Designing a minibinder for a HotDog ACOT-type protein

The target is the HotDog ACOT-type domain-containing protein from Holzapfeliella floricola.

Target sequence: MLMKETLVQYQFTVEESDLNSGGILFGGRLMAILDNTMASAAQTLTTARMVTGSVDTIRFMRPIDLGETITIRAQVLQTKKRVAEVLAAVYNSRNKLTNYAVFTFVTVDKEVILPTIESQTDIEELLQENFENRVNTREKTHQRVFKLLKKGDL

Starting binder: MTIDWENLEETARRQVARLRREGVSDEDEQLRIMERMFGHLAELVDDPADLERMRAIPERFVRE

This is the structural model for those sequences.
Amino acid sequence: MLMKETLVQYQFTVEESDLNSGGILFGGRLMAILDNTMASAAQTLTTARMVTGSVDTIRFMRPIDLGETITIRAQVLQTKKRVAEVLAAVYNSRNKLTNYAVFTFVTVDKEVILPTIESQTDIEELLQENFENRVNTREKTHQRVFKLLKKGDL
Amino acid sequence: MTIDWENLEETARRQVARLRREGVSDEDEQLRIMERMFGHLAELVDDPADLERMRAIPERFVRE
């Protein structure tokens, strides 16, 4: 499956009800928009339900003001078994990158094996680079923290 | 929040065309994928009329 075939693009214009007390787009609102847009991209892979497994990175680089039209572009970078890594990029009306995010989604059907993602461009290939290492590093960190939390000691 | 419907409809067209190119010729299977995709986006929608329009996209583009 080609990376471009997983593309979901969501555009909207910021209204007063979307703002925080500082008068810019509420970060919690943006996180909800990211999660649902990125889940929609993961859902292109399968008829099985996909759910958020982890929030791996969210970067906030520019504020988003009232009345701005923003574009979110979400694509699946790669899969392994039931897991999909999704990248989202957020652009303002001047086409400036305001945010990006990397989330991991998991199919709830344990018997599903997701299709692999083929890169077609040098940029796509670079985005896929070190995927296995990223997955392994995140898993090691998770297992360490989870084991400590199960002991009940903070 | 004001939705850009033209952009969403273009996404829907691309996805139906992709599913057909990949040999997913069964409209019910196409509809299941599309309903899950747009179901995620529908969770962002507060306005009842916009929600109804969002939820109608899968059938409208699969059956077209």

All structures and binding outcomes here are computational predictions, and none has been measured.

Problem: The starting binder is the first template. Its M37, in helix 2, rests against target Q43 and T44, and its backbone hydrogen-bonds to target S40. What does M37E do?

Solution: The replacement is predicted to impair binding and is dropped. The variant has no reliable bound position, probably because a charge suits this nonpolar contact poorly.

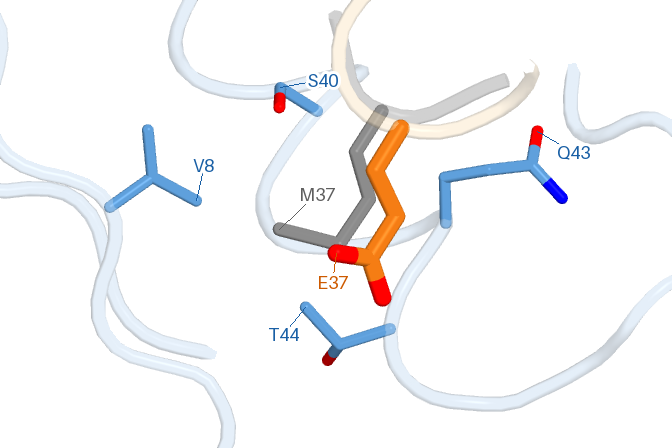
M37E beside target V8, S40, Q43 and T44, with the old side chain gray, the new one orange and target residues blue. Throughout, dashed lines are the polar contacts of just the one model drawn; a bond that most other predictions lack is treated as absent in the text.

Problem: Binder F38, in helix 2, only grazes target S40. How does F38T fare?

Solution: The modelled interface deteriorates, so F38 stays. T38 makes no lasting target contact, and binder D4 loses its backbone pairing with target Q11. The ring may support the binder's own fold.

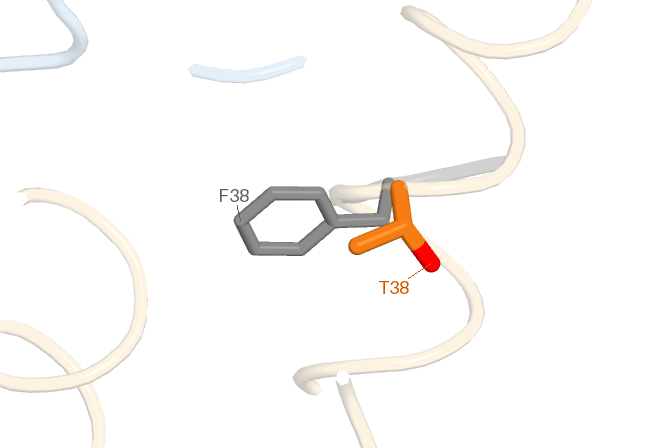
F38T in close-up.

Problem: In the binder's N-terminal loop, I3 brushes target Y10 and Q11, and D4 pairs backbones with Q11. R14, in helix 1, skims target L7. What follows from I3T, D4I and R14V?

Solution: Predicted affinity hardly changes, and the template stands. Binder T3 and V14 make only marginal contacts, while I4 meets target Y10 and has a backbone hydrogen bond to Q11, perhaps enough to hold the loop.

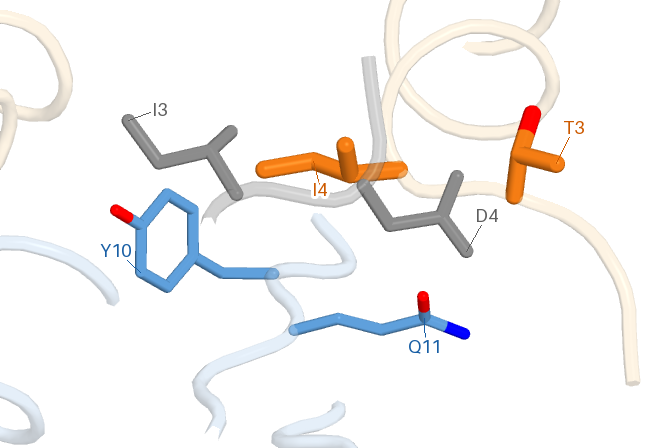
D4I and I3T beside target Y10 and Q11.

Problem: Binder M1 touches target F12, E15, R29 and I33, M37 lies on target Q43 and T44, and E43 grazes target N36. What do M1W, M37S and E43L do together?

Solution: They are predicted to be harmful and are discarded. No dependable complex emerges. Crowding at position 1 or lost packing at 37 could be responsible.

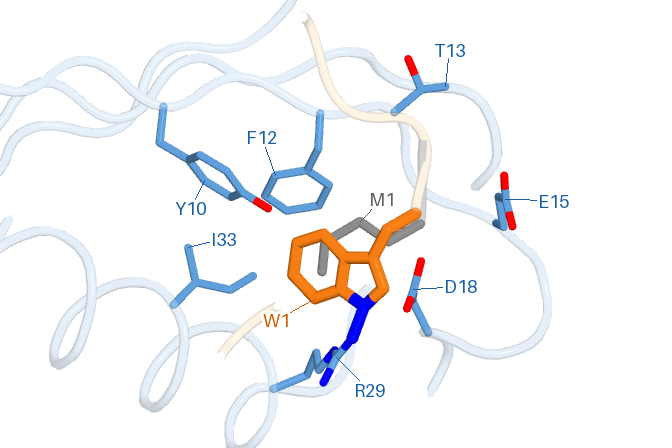
M1W among target Y10, F12, E15, R29 and I33.

Problem: Binder D4 pairs with target Q11. In helix 1, L8 contacts target Y10, and R18 reaches target M1, E5 and the T44 backbone. What about D4E, L8W and R18K?

Solution: Predicted affinity decreases sharply, and the template is retained. The variant cannot be placed with confidence, so contacts offer no explanation, though tryptophan's bulk or lysine's shorter reach may matter.

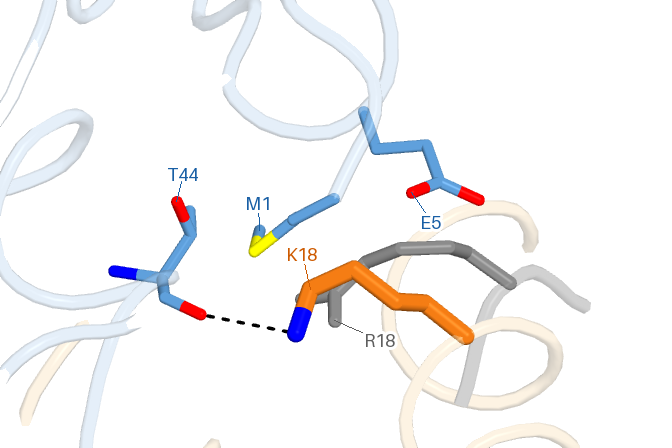
R18K beside target M1, E5 and T44.

Problem: Binder M37 sits on target Q43 and T44, while E43 skims target N36. How does M37E fare alongside E43Y?

Solution: The pair is expected to reduce affinity greatly and is dropped. No convincing binding mode appears. Charge at 37 is again a likely burden, and tyrosine seems to add to it.

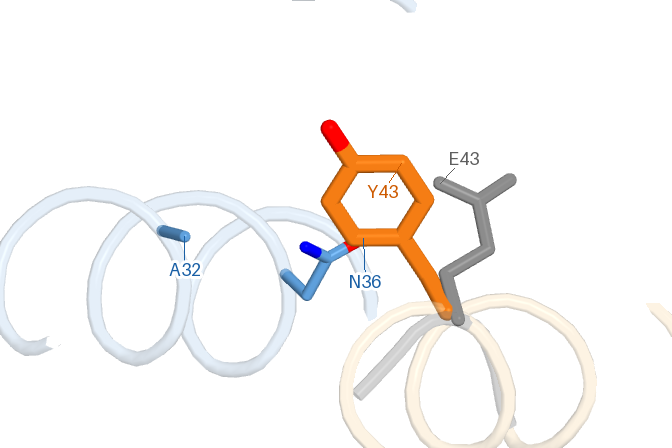
E43Y, overlaid on the template's pose, near target A32 and N36.

Problem: Binder R36, in helix 2, lies along target Q43, A48 and R49 and hydrogen-bonds to the T47 backbone. Binder M54, in helix 3, has no persistent target contact. What do R36H and M54F do?

Solution: They are predicted to impair binding and are not kept. H36 hydrogen-bonds to target Q43 and T47 but misses A48 and R49, while F54 brushes target Y10. Lost reach or altered binder packing may be the cause.

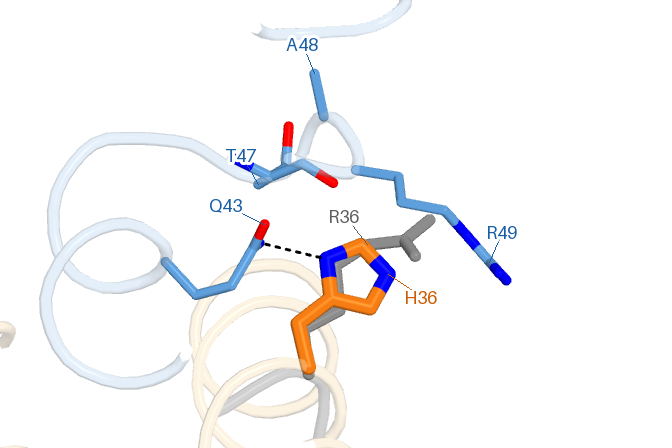
R36H beside target Q43, T47, A48 and R49.

Problem: Binder T2 pairs backbones with target T13 and hydrogen-bonds to target E15. What is the effect of T2K?

Solution: Predicted affinity increases, and this variant becomes the template. K2 keeps the T13 pairing but loses the bonds to E15, while binder M1 gains a backbone hydrogen bond to target D18 and I3 settles on target Y10. Lysine may suit the acidic surroundings, although no salt bridge appears.

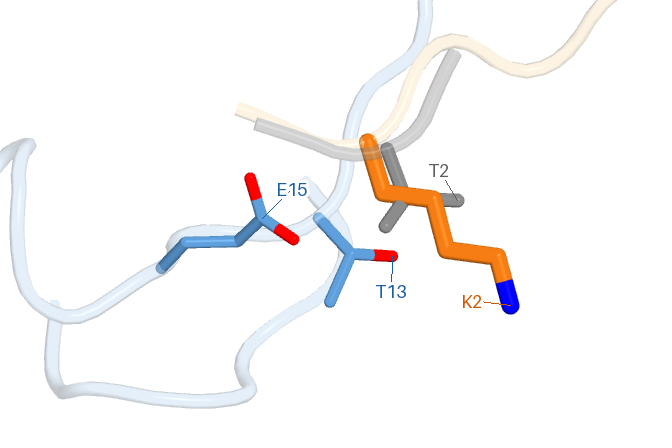
T2K beside target T13 and E15.

Problem: Binder L8 now only skims target Q9 and Y10. Does L8V matter?

Solution: It is predicted to be harmless but is not adopted. The valine rests on target Y10, suggesting that a smaller side chain suffices.

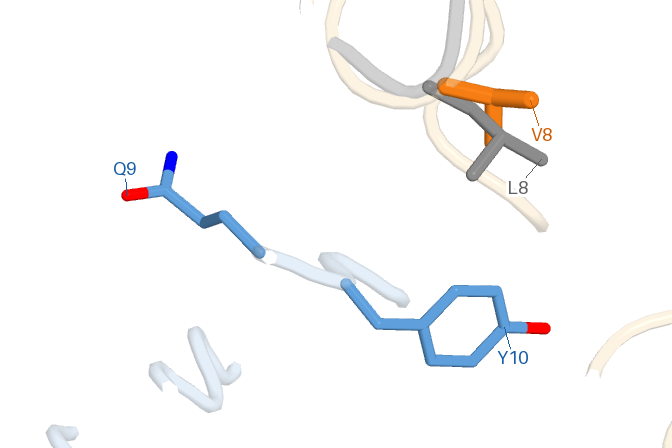
L8V beside target Q9 and Y10.

Problem: Binder L8 grazes target Q9 and Y10, R18 contacts target M1, E5 and T44, and L41, in helix 2, covers target T37 and S40. What comes of L8F, R18E and L41I?

Solution: The modelled interface deteriorates badly, so the template stays. Binder F8 and I41 both lie against target Y10, but E18 loses arginine's hydrogen bonds and puts a negative charge beside target E5. Repulsion is plausible, though this variant does not isolate it.

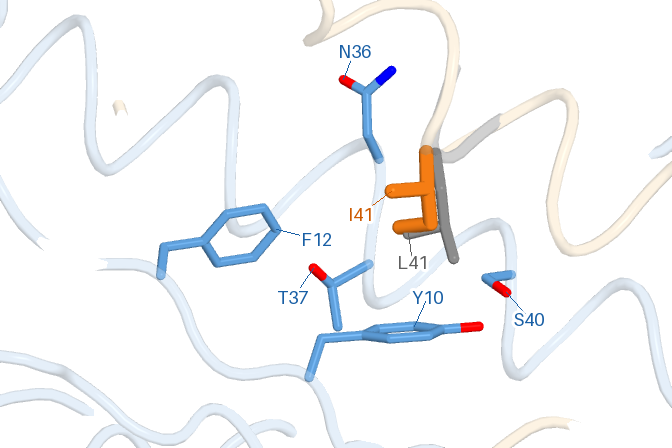
L41I among target Y10, F12, N36, T37 and S40.

Problem: Binder D4 leans on target Q11 and pairs with its backbone. What does D4Q do?

Solution: It is expected to enhance affinity and joins the template. Q4 keeps both contacts and adds a hydrogen bond to target T13, probably thanks to its longer side chain.

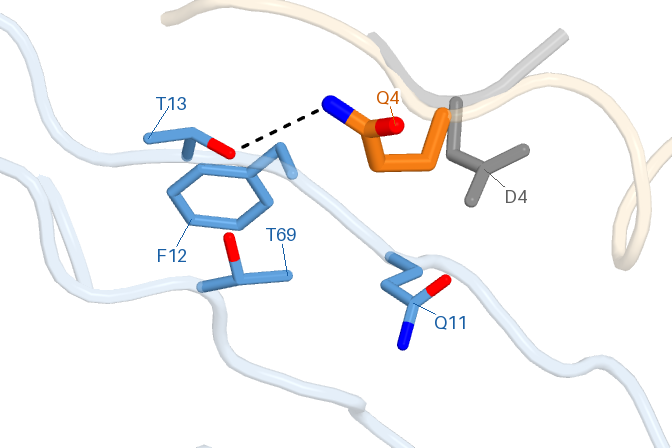
D4Q beside target Q11, F12, T13 and T69.

Problem: Binder I3 rests on target Y10. How does I3P fare?

Solution: It is predicted to be very harmful, and I3 stays. P3 only brushes target Y10, Q11 and F12. Since threonine was tolerated here in an earlier combination, proline's rigid backbone may matter more than the lost packing.

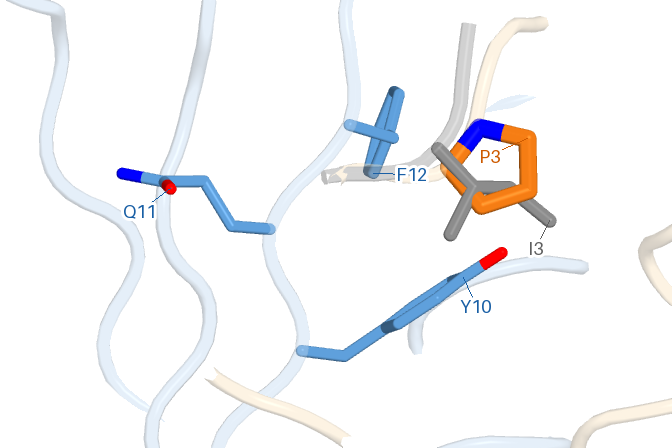
I3P beside target Y10, Q11 and F12.

Problem: Binder I3 contacts target Y10, and binder I33, in helix 2, contacts target T47. What about I3W with I33H?

Solution: Predicted affinity is about the same, and neither is kept. Each ring meets the same partner as the isoleucine it replaces, which may explain the tie.

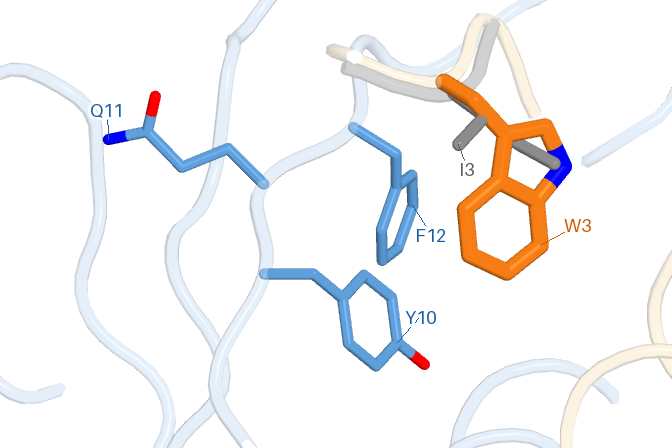
I3W beside target Y10, Q11 and F12.

Problem: Binder E22, in helix 1, sits near the like charge of target E5, and R32, in helix 2, grazes target T47. What do E22D and R32Q change?

Solution: The modelled interface is about as good as before, and the template stands. Q32 rests on target T47, but D22 is still a negative charge near E5, so any repulsion presumably remains.

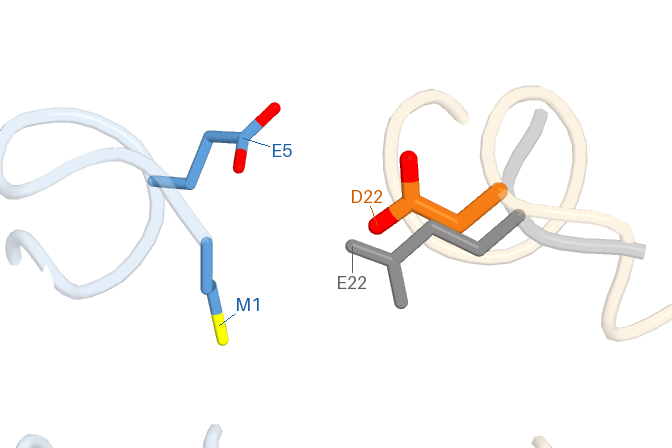
E22D near target M1 and E5.

Problem: Binder Q15, in helix 1, hydrogen-bonds to the target E5 backbone and, like binder M37, touches target T44. What happens with Q15D and M37H?

Solution: They are predicted to impair binding severely and are discarded. The variant has no trustworthy placement. An acid near target E5 and a polar ring at 37 could both contribute.

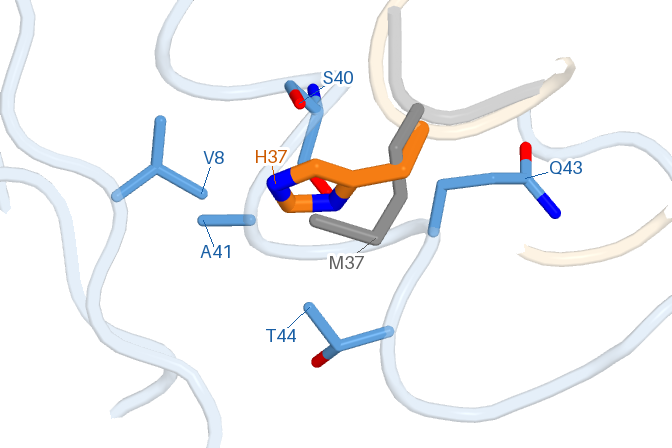
M37H, overlaid on the template's pose, near target S40, Q43 and T44.

Problem: Binder T11, in helix 1, touches target V8, R36 reaches target Q43, T47 and R49, and F38 skims target S40. How do T11E, R36S and F38N fare?

Solution: Predicted affinity decreases, and the template is unchanged. E11 adds contacts with target Y10 and the Q9 backbone, but S36 retains only target Q43, and N38 has no lasting target contact. Those losses, or a weakened binder fold, may outweigh the gain.

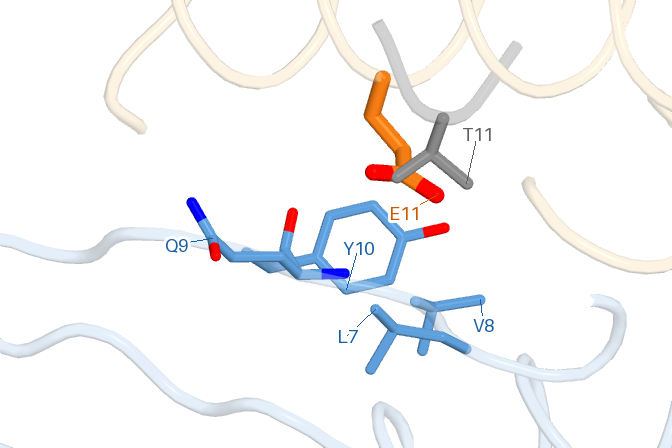
T11E beside target L7, V8, Q9 and Y10.

Problem: Binder I33 touches target T47, and M37 contacts target S40, Q43 and T44. What do I33W and M37I do?

Solution: They are predicted to improve binding, and both enter the template. W33 spreads across target T44, L45, T46 and T47, while I37 preserves methionine's contacts and nonpolar character. Broader packing is a likely reason, but neither replacement is tested alone.

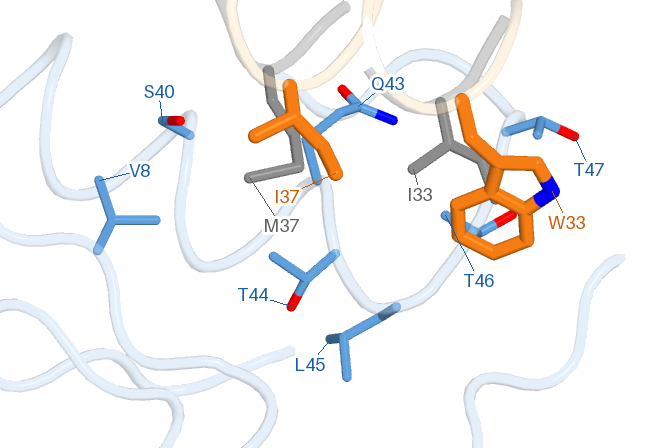
I33W and M37I beside target S40 and Q43 through T47.

Problem: Early in binder helix 1, E6 has no stable target contact, N7 touches target Q9, and L8 touches target Y10. What follows from E6P, N7A and L8T?

Solution: The set is predicted to be helpful and is carried forward. P6 has no lasting target contact, A7 and T8 make only glancing ones, and binder L41 regains target Y10. The contacts do not readily explain the gain, though proline may stabilize the start of the helix.

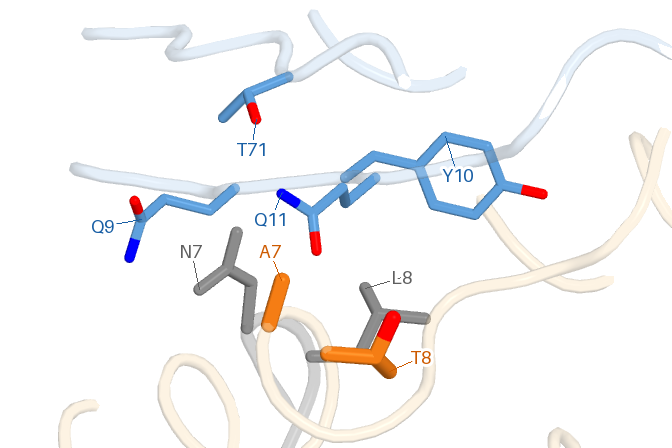
N7A and L8T near target Q9, Y10, Q11 and T71.

The best design carries T2K, D4Q, E6P, N7A, L8T, I33W and M37I. Its interface is modelled with confidence, and it is predicted to bind far better than the starting binder.

Final sequence: MKIQWPATEETARRQVARLRREGVSDEDEQLRWMERIFGHLAELVDDPADLERMRAIPERFVRE

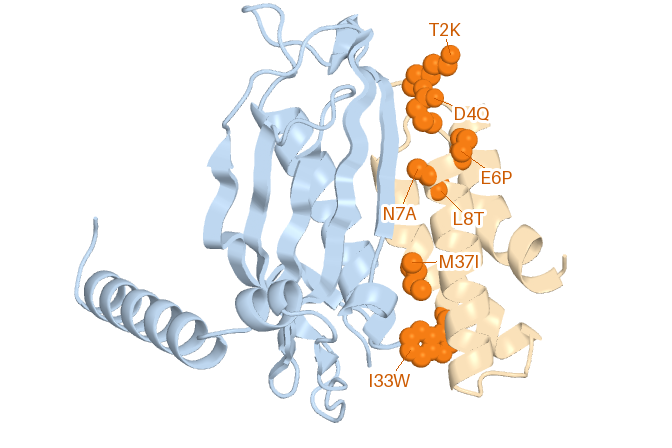
The final complex, with the target pale blue, the binder pale orange and side chains that differ from the start as orange spheres.

The predictions favor a binder loop that pairs backbones with target Q11 and T13, with lysine at 2 near target E15, a nonpolar side chain at 3 against target Y10, and glutamine at 4 reaching T13. In helix 1, small residues suffice at 7 and 8, while Q15 and R18 supply hydrogen bonds to the target backbone at E5 and T44.

In helix 2, they favor a broad aromatic at 33 together with a nonpolar residue at 37, covering target Q43 through T47. The best design also retains the long R36 and the aromatic F38, with H40, L41 and L44 lying along the target's helix. They argue against proline at binder position 3, glutamate at 37 and threonine at 38. Less certainly, because the evidence comes from combined replacements, they disfavor other polar residues at 37 or 38, shorter side chains at 36, and acids at 15 or 18 near target E5.